The target is an archaeal Lrp/AsnC ligand binding domain-containing protein.

Target sequence: MVLVYLLIRAEHGKIGIVRAQLDKLHEIIEVYEVFGRYDIIAKVETDSNKEFRRFIRNKIRVQEGIKSTEPIFVAEELDS

Starting minibinder sequence: SEEEKRRLERRFIELIDAAARGEDVDELIEEARELAEEFAEVVGPRLAEESFREVEMIIRLLAERKPQ

In silico complex, binder last:
């Protein structure tokens, strides 16, 4: 199991749209709108590093309104 | 050991979760620093410092979250 905090910058005026899109994704456990350098912090949980990369490619990089993402890996579980 | 590493990583997550609940930021960062000292014995001082800085950044960002 992999736990990642995804630090997200949204395009101007798109925070609400991005938030709504993220709320639909089961891999995203929590979503917070924040002030400052980033617009959104998403708590993401996937089964493995491979599934996390697939999640980013298939469900995040395709979203309209995301300017950038920065993943912070807080917990990684090696295959048992 | 990997078991010790995972245990310490879970403790970092608990501090981040506490920040999300609105607990005192300065206290949480001090706890994260103490935890990072323990983590350094498992992963080495460079990686532990990087982990501390990342956790601190997340805690500070969550402290400034917008009201819902």
């Amino acid at each position: 199991m992999v736990l990642v905090y995804l630090l997200i910058r949204a395009e101007h005026g798109k925070i609400g749209i991005v938030r709504a899109q993220l709320d639909k994704l089961h891999e995203i456990i929590e979503v917070y709108e924040v002030f400052g350098r980033y617009d959104i912090i998403a708590k993401v949980e996937t089964d493995s590093n491979k599934e996390f990369r697939r999640f980013i490619r298939n469900k995040i990089r395709v979203q309209e309104g995301i300017k950038s993402t920065e993943p912070i890996f807080v917990a990684e579980e090696l295959d048992s | 050991s990997e078991e010790e590493k995972r245990r310490l990583e879970r403790r970092f997550i608990e501090l981040i979760d506490a920040a999300a609940r609105g607990e005192d930021v300065d206290e949480l960062i001090e706890e994260a620093r103490e935890l990072a000292e323990e983590f350094a014995e498992v992963v080495g001082p460079r990686l532990a410092e990087e982990s501390f800085r990342e956790v601190e950044m997340i805690i500070r960002l969550l402290a400034e979250r917008k009201p819902q």

All structures and effects on binding described here are computed rather than measured.

## Step 1: E54M+L62A

In binder helix 3, E54 rests against target I72, and L62 against target Y32 and I41. With E54M+L62A in the binder, predicted affinity falls sharply. No reliable bound arrangement emerges. Alanine may leave a gap over the two target side chains, but its effect cannot be separated from that of E54M.

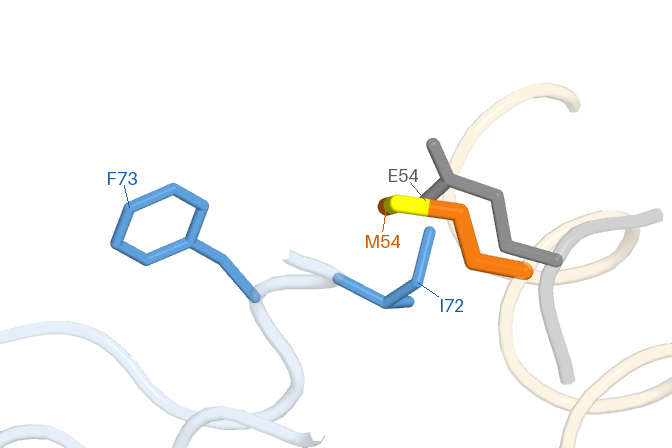
E54M beside target I72 and F73, with the old side chain in gray, the new one in orange and target residues in blue. Dashes in these pictures mark polar contacts in a single prediction; the text counts only contacts that most of the models share.

## Step 2: E9Q

Binder E9, in helix 1, touches target A75. If E9Q were made, binding would be expected to suffer severely. The variant cannot be placed on the target with confidence. Glutamine removes a charge while keeping nearly the same shape, and the A75 contact does not explain so large a loss.

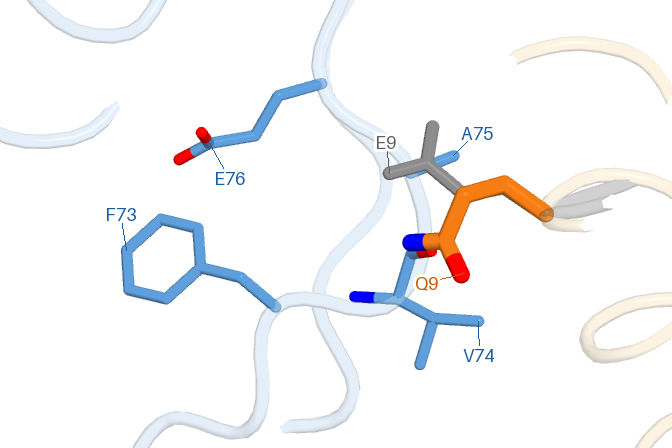
E9Q overlaid on the earlier pose, near target F73, V74, A75 and E76.

## Step 3: I58L+L61R

In binder helix 3, I58 contacts target Y5 and I72, while L61 contacts target L7, Y38 and I41. For the binder carrying I58L+L61R, predicted association is strongly disfavored relative to the best design so far. Its position on the target is uncertain. A charged arginine plausibly suits this nonpolar patch poorly, although neither mutation is tested alone.

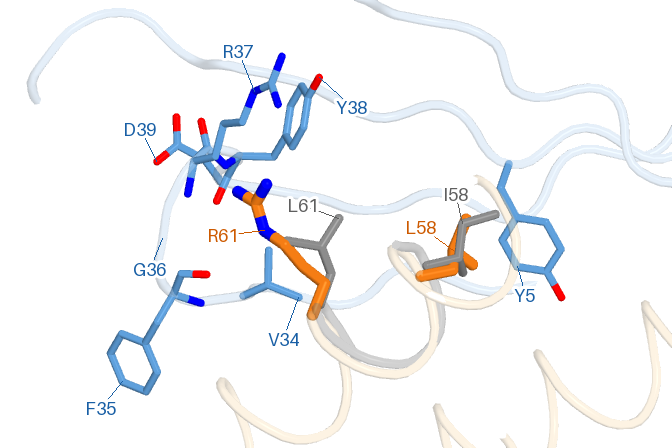
I58L+L61R overlaid on the earlier pose, near target Y5, V34, F35 and Y38.

## Step 4: I29L+E54N

Binder I29, in helix 2, has no consistent target contact, whereas E54 lies against target I72. Introducing I29L+E54N greatly lowers predicted affinity. No dependable complex is obtained. The shorter asparagine might lose the I72 contact, or leucine might disturb the binder's own packing.

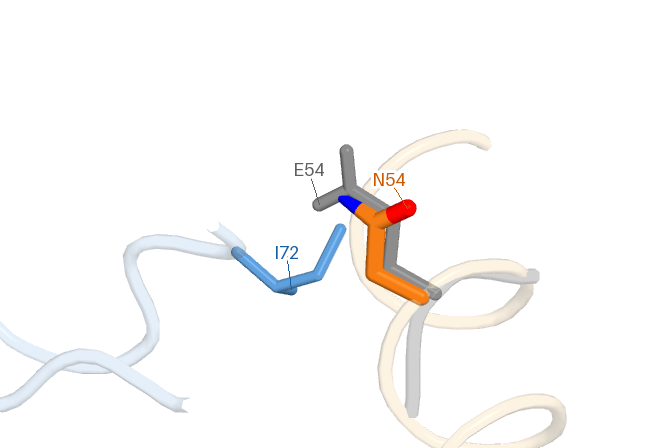
E54N overlaid on the earlier pose, near target I72.

## Step 5: E9F+K66Y

Binder E9 touches target A75. Binder K66, in the terminal loop, forms a backbone hydrogen bond with target E33 and lies along E33, V34 and F35. Benchmarked against the best design so far, E9F+K66Y ranks far lower for predicted binding. The binding mode is unresolved, and either aromatic ring could be hard to accommodate.

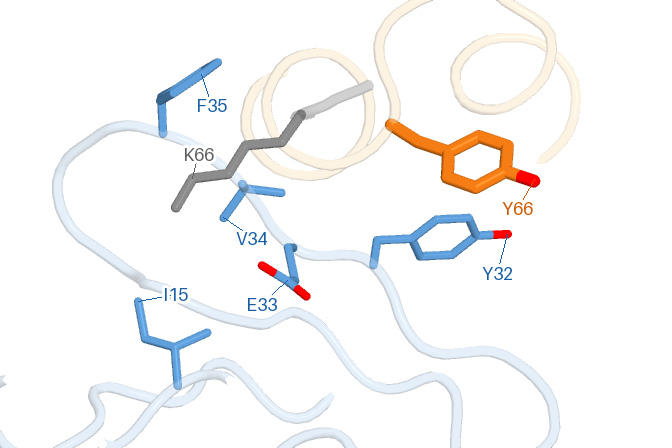
K66Y overlaid on the earlier pose, near target E33, V34 and F35.

## Step 6: L62I

Binder L62 sits against Y32 and I41 on the target's strands. With L62I in place, predicted affinity drops steeply. The variant has no well-defined placement. Isoleucine matches leucine in size but branches closer to the backbone, which suggests that hydrophobicity alone is insufficient here and shape matters.

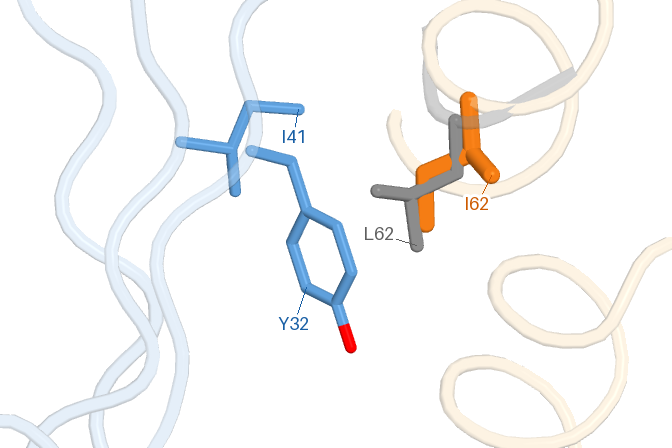
L62I overlaid on the earlier pose, near target Y32 and I41.

## Step 7: L47E

Binder L47, in helix 3, makes no lasting contact with the target. If L47E were made, binding would be expected to improve, and this variant replaces the starting sequence as the best design so far.

E47 also stays off the target, but contacts shift elsewhere. Binder F12 and I13 gain target F73, I13 and I16 leave target V74, and E2 leaves target L78. Binder D17 approaches the similarly charged target E30. The benefit is presumably indirect, perhaps through a change in how the helices sit.

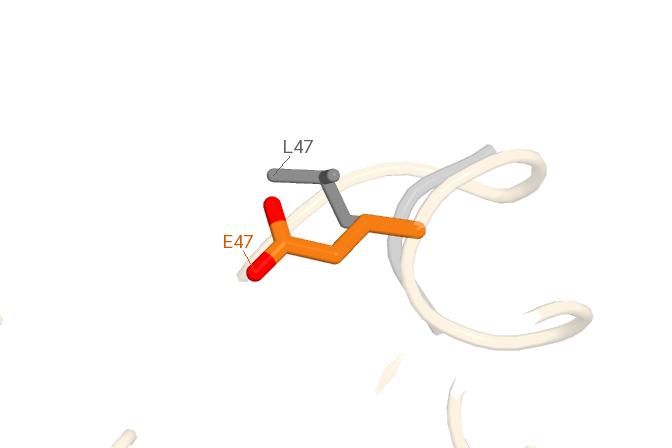
L47E, with no target residue near enough to draw.

## Step 8: E9R

With L47E carried forward, binder E9 still meets target A75. For the binder carrying E9R, modelled association is disfavored relative to the best design so far. R9 keeps the A75 contact and gains no salt bridge, so the contacts leave the decline unexplained.

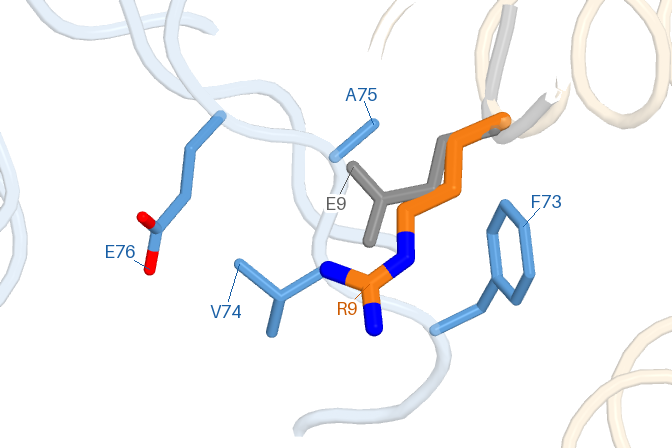
E9R near target F73, V74, A75 and E76.

## Step 9: I16T

Binder I16, in helix 1, leans on target Y5. Introducing I16T lowers predicted affinity substantially. No convincing bound structure results. Threonine is smaller and more polar, and probably covers the tyrosine ring less well.

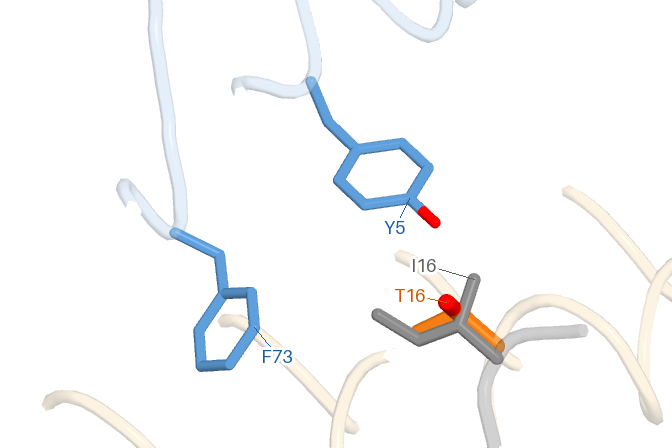
I16T overlaid on the earlier pose, near target Y5 and F73.

## Step 10: E9Q+E64N

Binder E9 contacts target A75, while E64, at the end of helix 3, only grazes target F35. Compared with the best design so far, E9Q+E64N ranks higher for predicted binding, and both mutations are kept alongside L47E.

Q9 retains target A75, N64 settles against target F35, and binder K66 gains contact with target V34. A closer fit along this target loop may explain the gain, but neither mutation can be credited alone. E9Q is strongly unfavorable in step 2, so its effect appears to depend on the accompanying mutations.

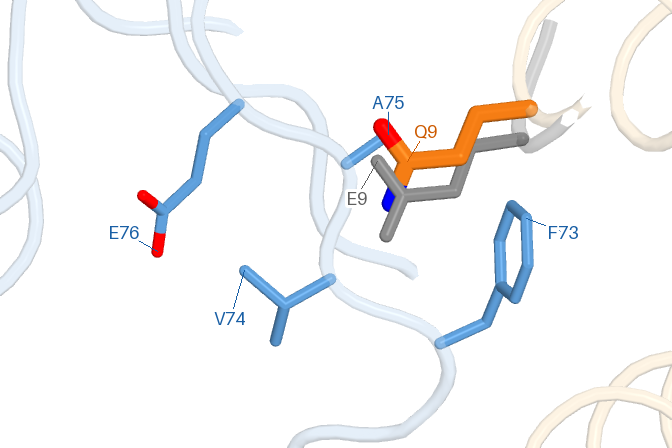
E9Q near target F73, V74, A75 and E76.

## Step 11: M57E+I58A

In binder helix 3, M57 lightly brushes target L7, R37 and I72, and I58 nestles against target Y5, I41 and I72. When M57E+I58A is put into the binder, predicted affinity falls sharply.

E57 forms a salt bridge with target R37, but A58 scarcely reaches I41 and I72. Binder I16 and E54 lose target F73, including the hydrogen bond from E54 to its backbone. Neither the salt bridge nor new helix 1 contacts with target Y5 and Y32 seem to offset the lost packing.

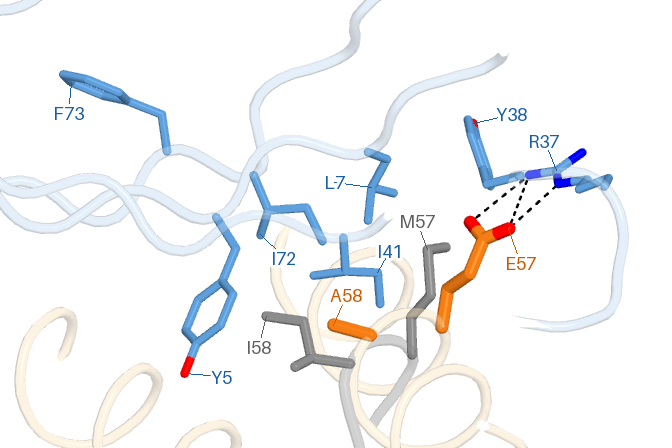
M57E+I58A near target Y5, L7, R37, I41 and I72.

## Step 12: A20T+V25A

Binder A20, in helix 1, just reaches target Y32, and V25, in helix 2, has no persistent target contact. If A20T+V25A were made, predicted binding would be essentially unchanged, and the pair is not kept. T20 meets Y32 more fully and A25 remains off the target, so the added contact brings no evident net benefit.

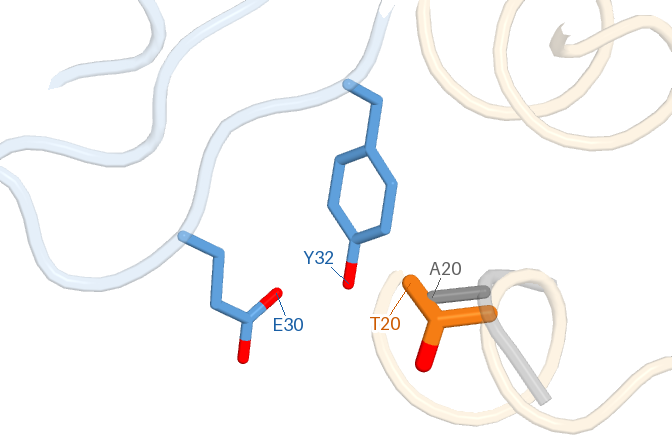
A20T near target E30 and Y32.

## Step 13: I16M+I58L

Binder I16 contacts target Y5 and F73, and I58 contacts target Y5, I41 and I72. For the binder carrying I16M+I58L, predicted association is on par with the best design so far, which stays in place.

Both new side chains keep those partners, while binder L61 trades target V34 for Y38 and I41. Preserved hydrophobic bulk probably explains the tolerance. This points toward L61R as the liability in step 3, although the backgrounds differ.

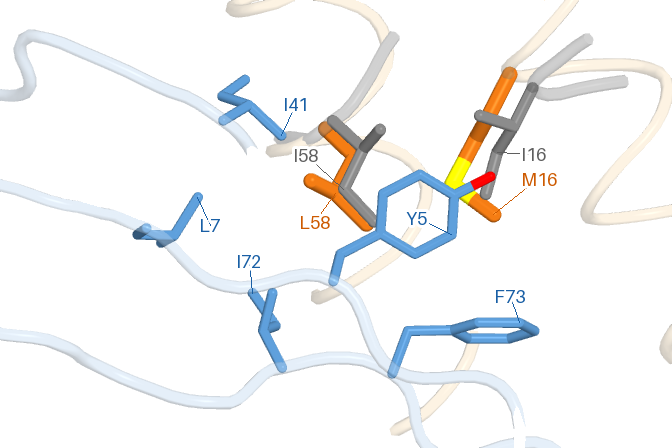
I16M+I58L near target Y5, I41, I72 and F73.

## Step 14: E54K+N64D

Binder E54 lies against target I72 and F73 and hydrogen bonds to the F73 backbone, while N64 rests on target F35. Introducing E54K+N64D lowers predicted affinity.

K54 keeps I72 and the hydrogen bond, and D64 forms a backbone hydrogen bond with F35. However, binder residues 12, 13 and 54 no longer pack against F73. Uncovering that ring may outweigh the new helix 3 contacts with target L7, I41 and I72, and either mutation could be responsible.

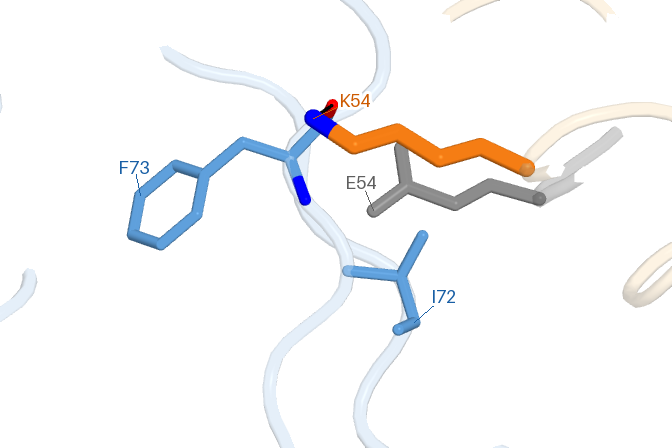
E54K near target I72 and F73.

## Step 15: R10S+K66E

Binder R10, in helix 1, has no stable target contact. Binder K66 runs along target E33, V34 and F35, with a backbone hydrogen bond to E33. Set against the best design so far, R10S+K66E ranks lower for predicted binding. E66 preserves the hydrogen bond but loses V34 and brings a negative charge close to E33. Repulsion is a likely cause, though R10S may contribute.

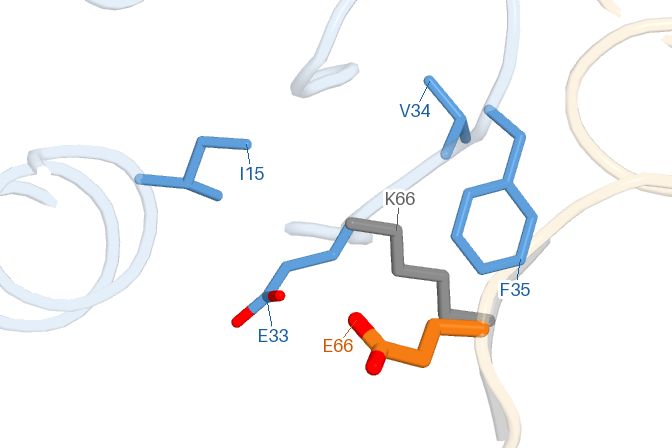
K66E near target I15, E33, V34 and F35.

## Step 16: I58A

Binder I58 bridges target Y5, I41 and I72. With I58A alone added to the binder, predicted affinity falls. A58 loses Y5 and only skims the other two, and binder I16 loses target F73. Alanine is probably too small to fill this site. The decline is milder than in step 11, suggesting that M57E adds a cost there despite its salt bridge.

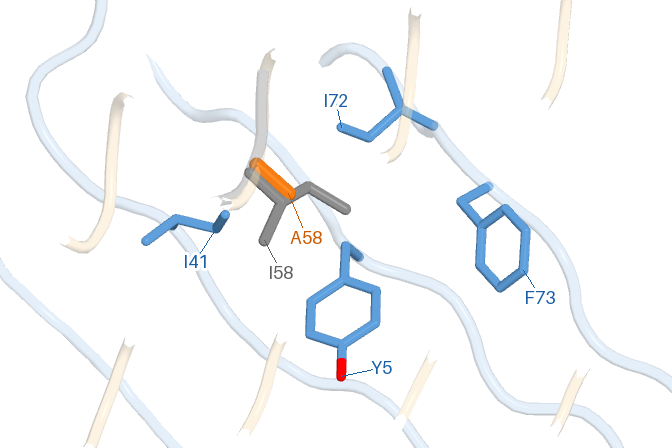
I58A near target Y5, I41, I72 and F73.

## Final design and target preferences

The best design overall carries E9Q+L47E+E64N. It ranks far above the starting binder for predicted binding, and its interface is modelled with confidence.

Final sequence: SEEEKRRLQRRFIELIDAAARGEDVDELIEEARELAEEFAEVVGPREAEESFREVEMIIRLLANRKPQ

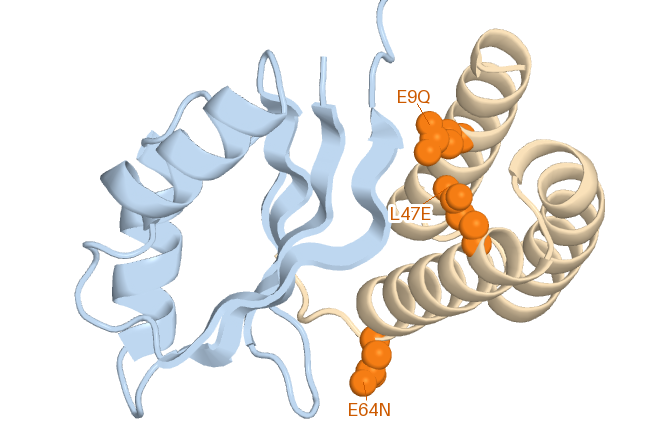
The final complex, with the target in pale blue, the binder in pale orange and the side chains changed by E9Q+L47E+E64N as orange spheres.

The predictions favor a hydrophobic binder face over the target's strands. Binder F12, I13, I16, V55 and I58 together cover target L3, Y5, I41, I72 and F73, while L61 and L62 meet target V34 and Y32. Positions 16 and 58 appear to need sizeable nonpolar side chains, with methionine and leucine tolerated as a pair. Leucine remains the best-supported choice at 61 and 62.

Around this core, the favored design pairs binder D17 with target K43, E54 with the target F73 backbone, and the K66 backbone with that of target E33. Neutral amides at binder positions 9 and 64 are favored together once glutamate occupies position 47, outside the interface.

The predictions argue against threonine at binder position 16, alanine at 58, isoleucine at 62 and arginine at 9. More tentatively, because the evidence comes from paired mutations, they disfavor replacing E54, adding charge at 57 or 61, and placing an acidic residue at 66 beside target E33.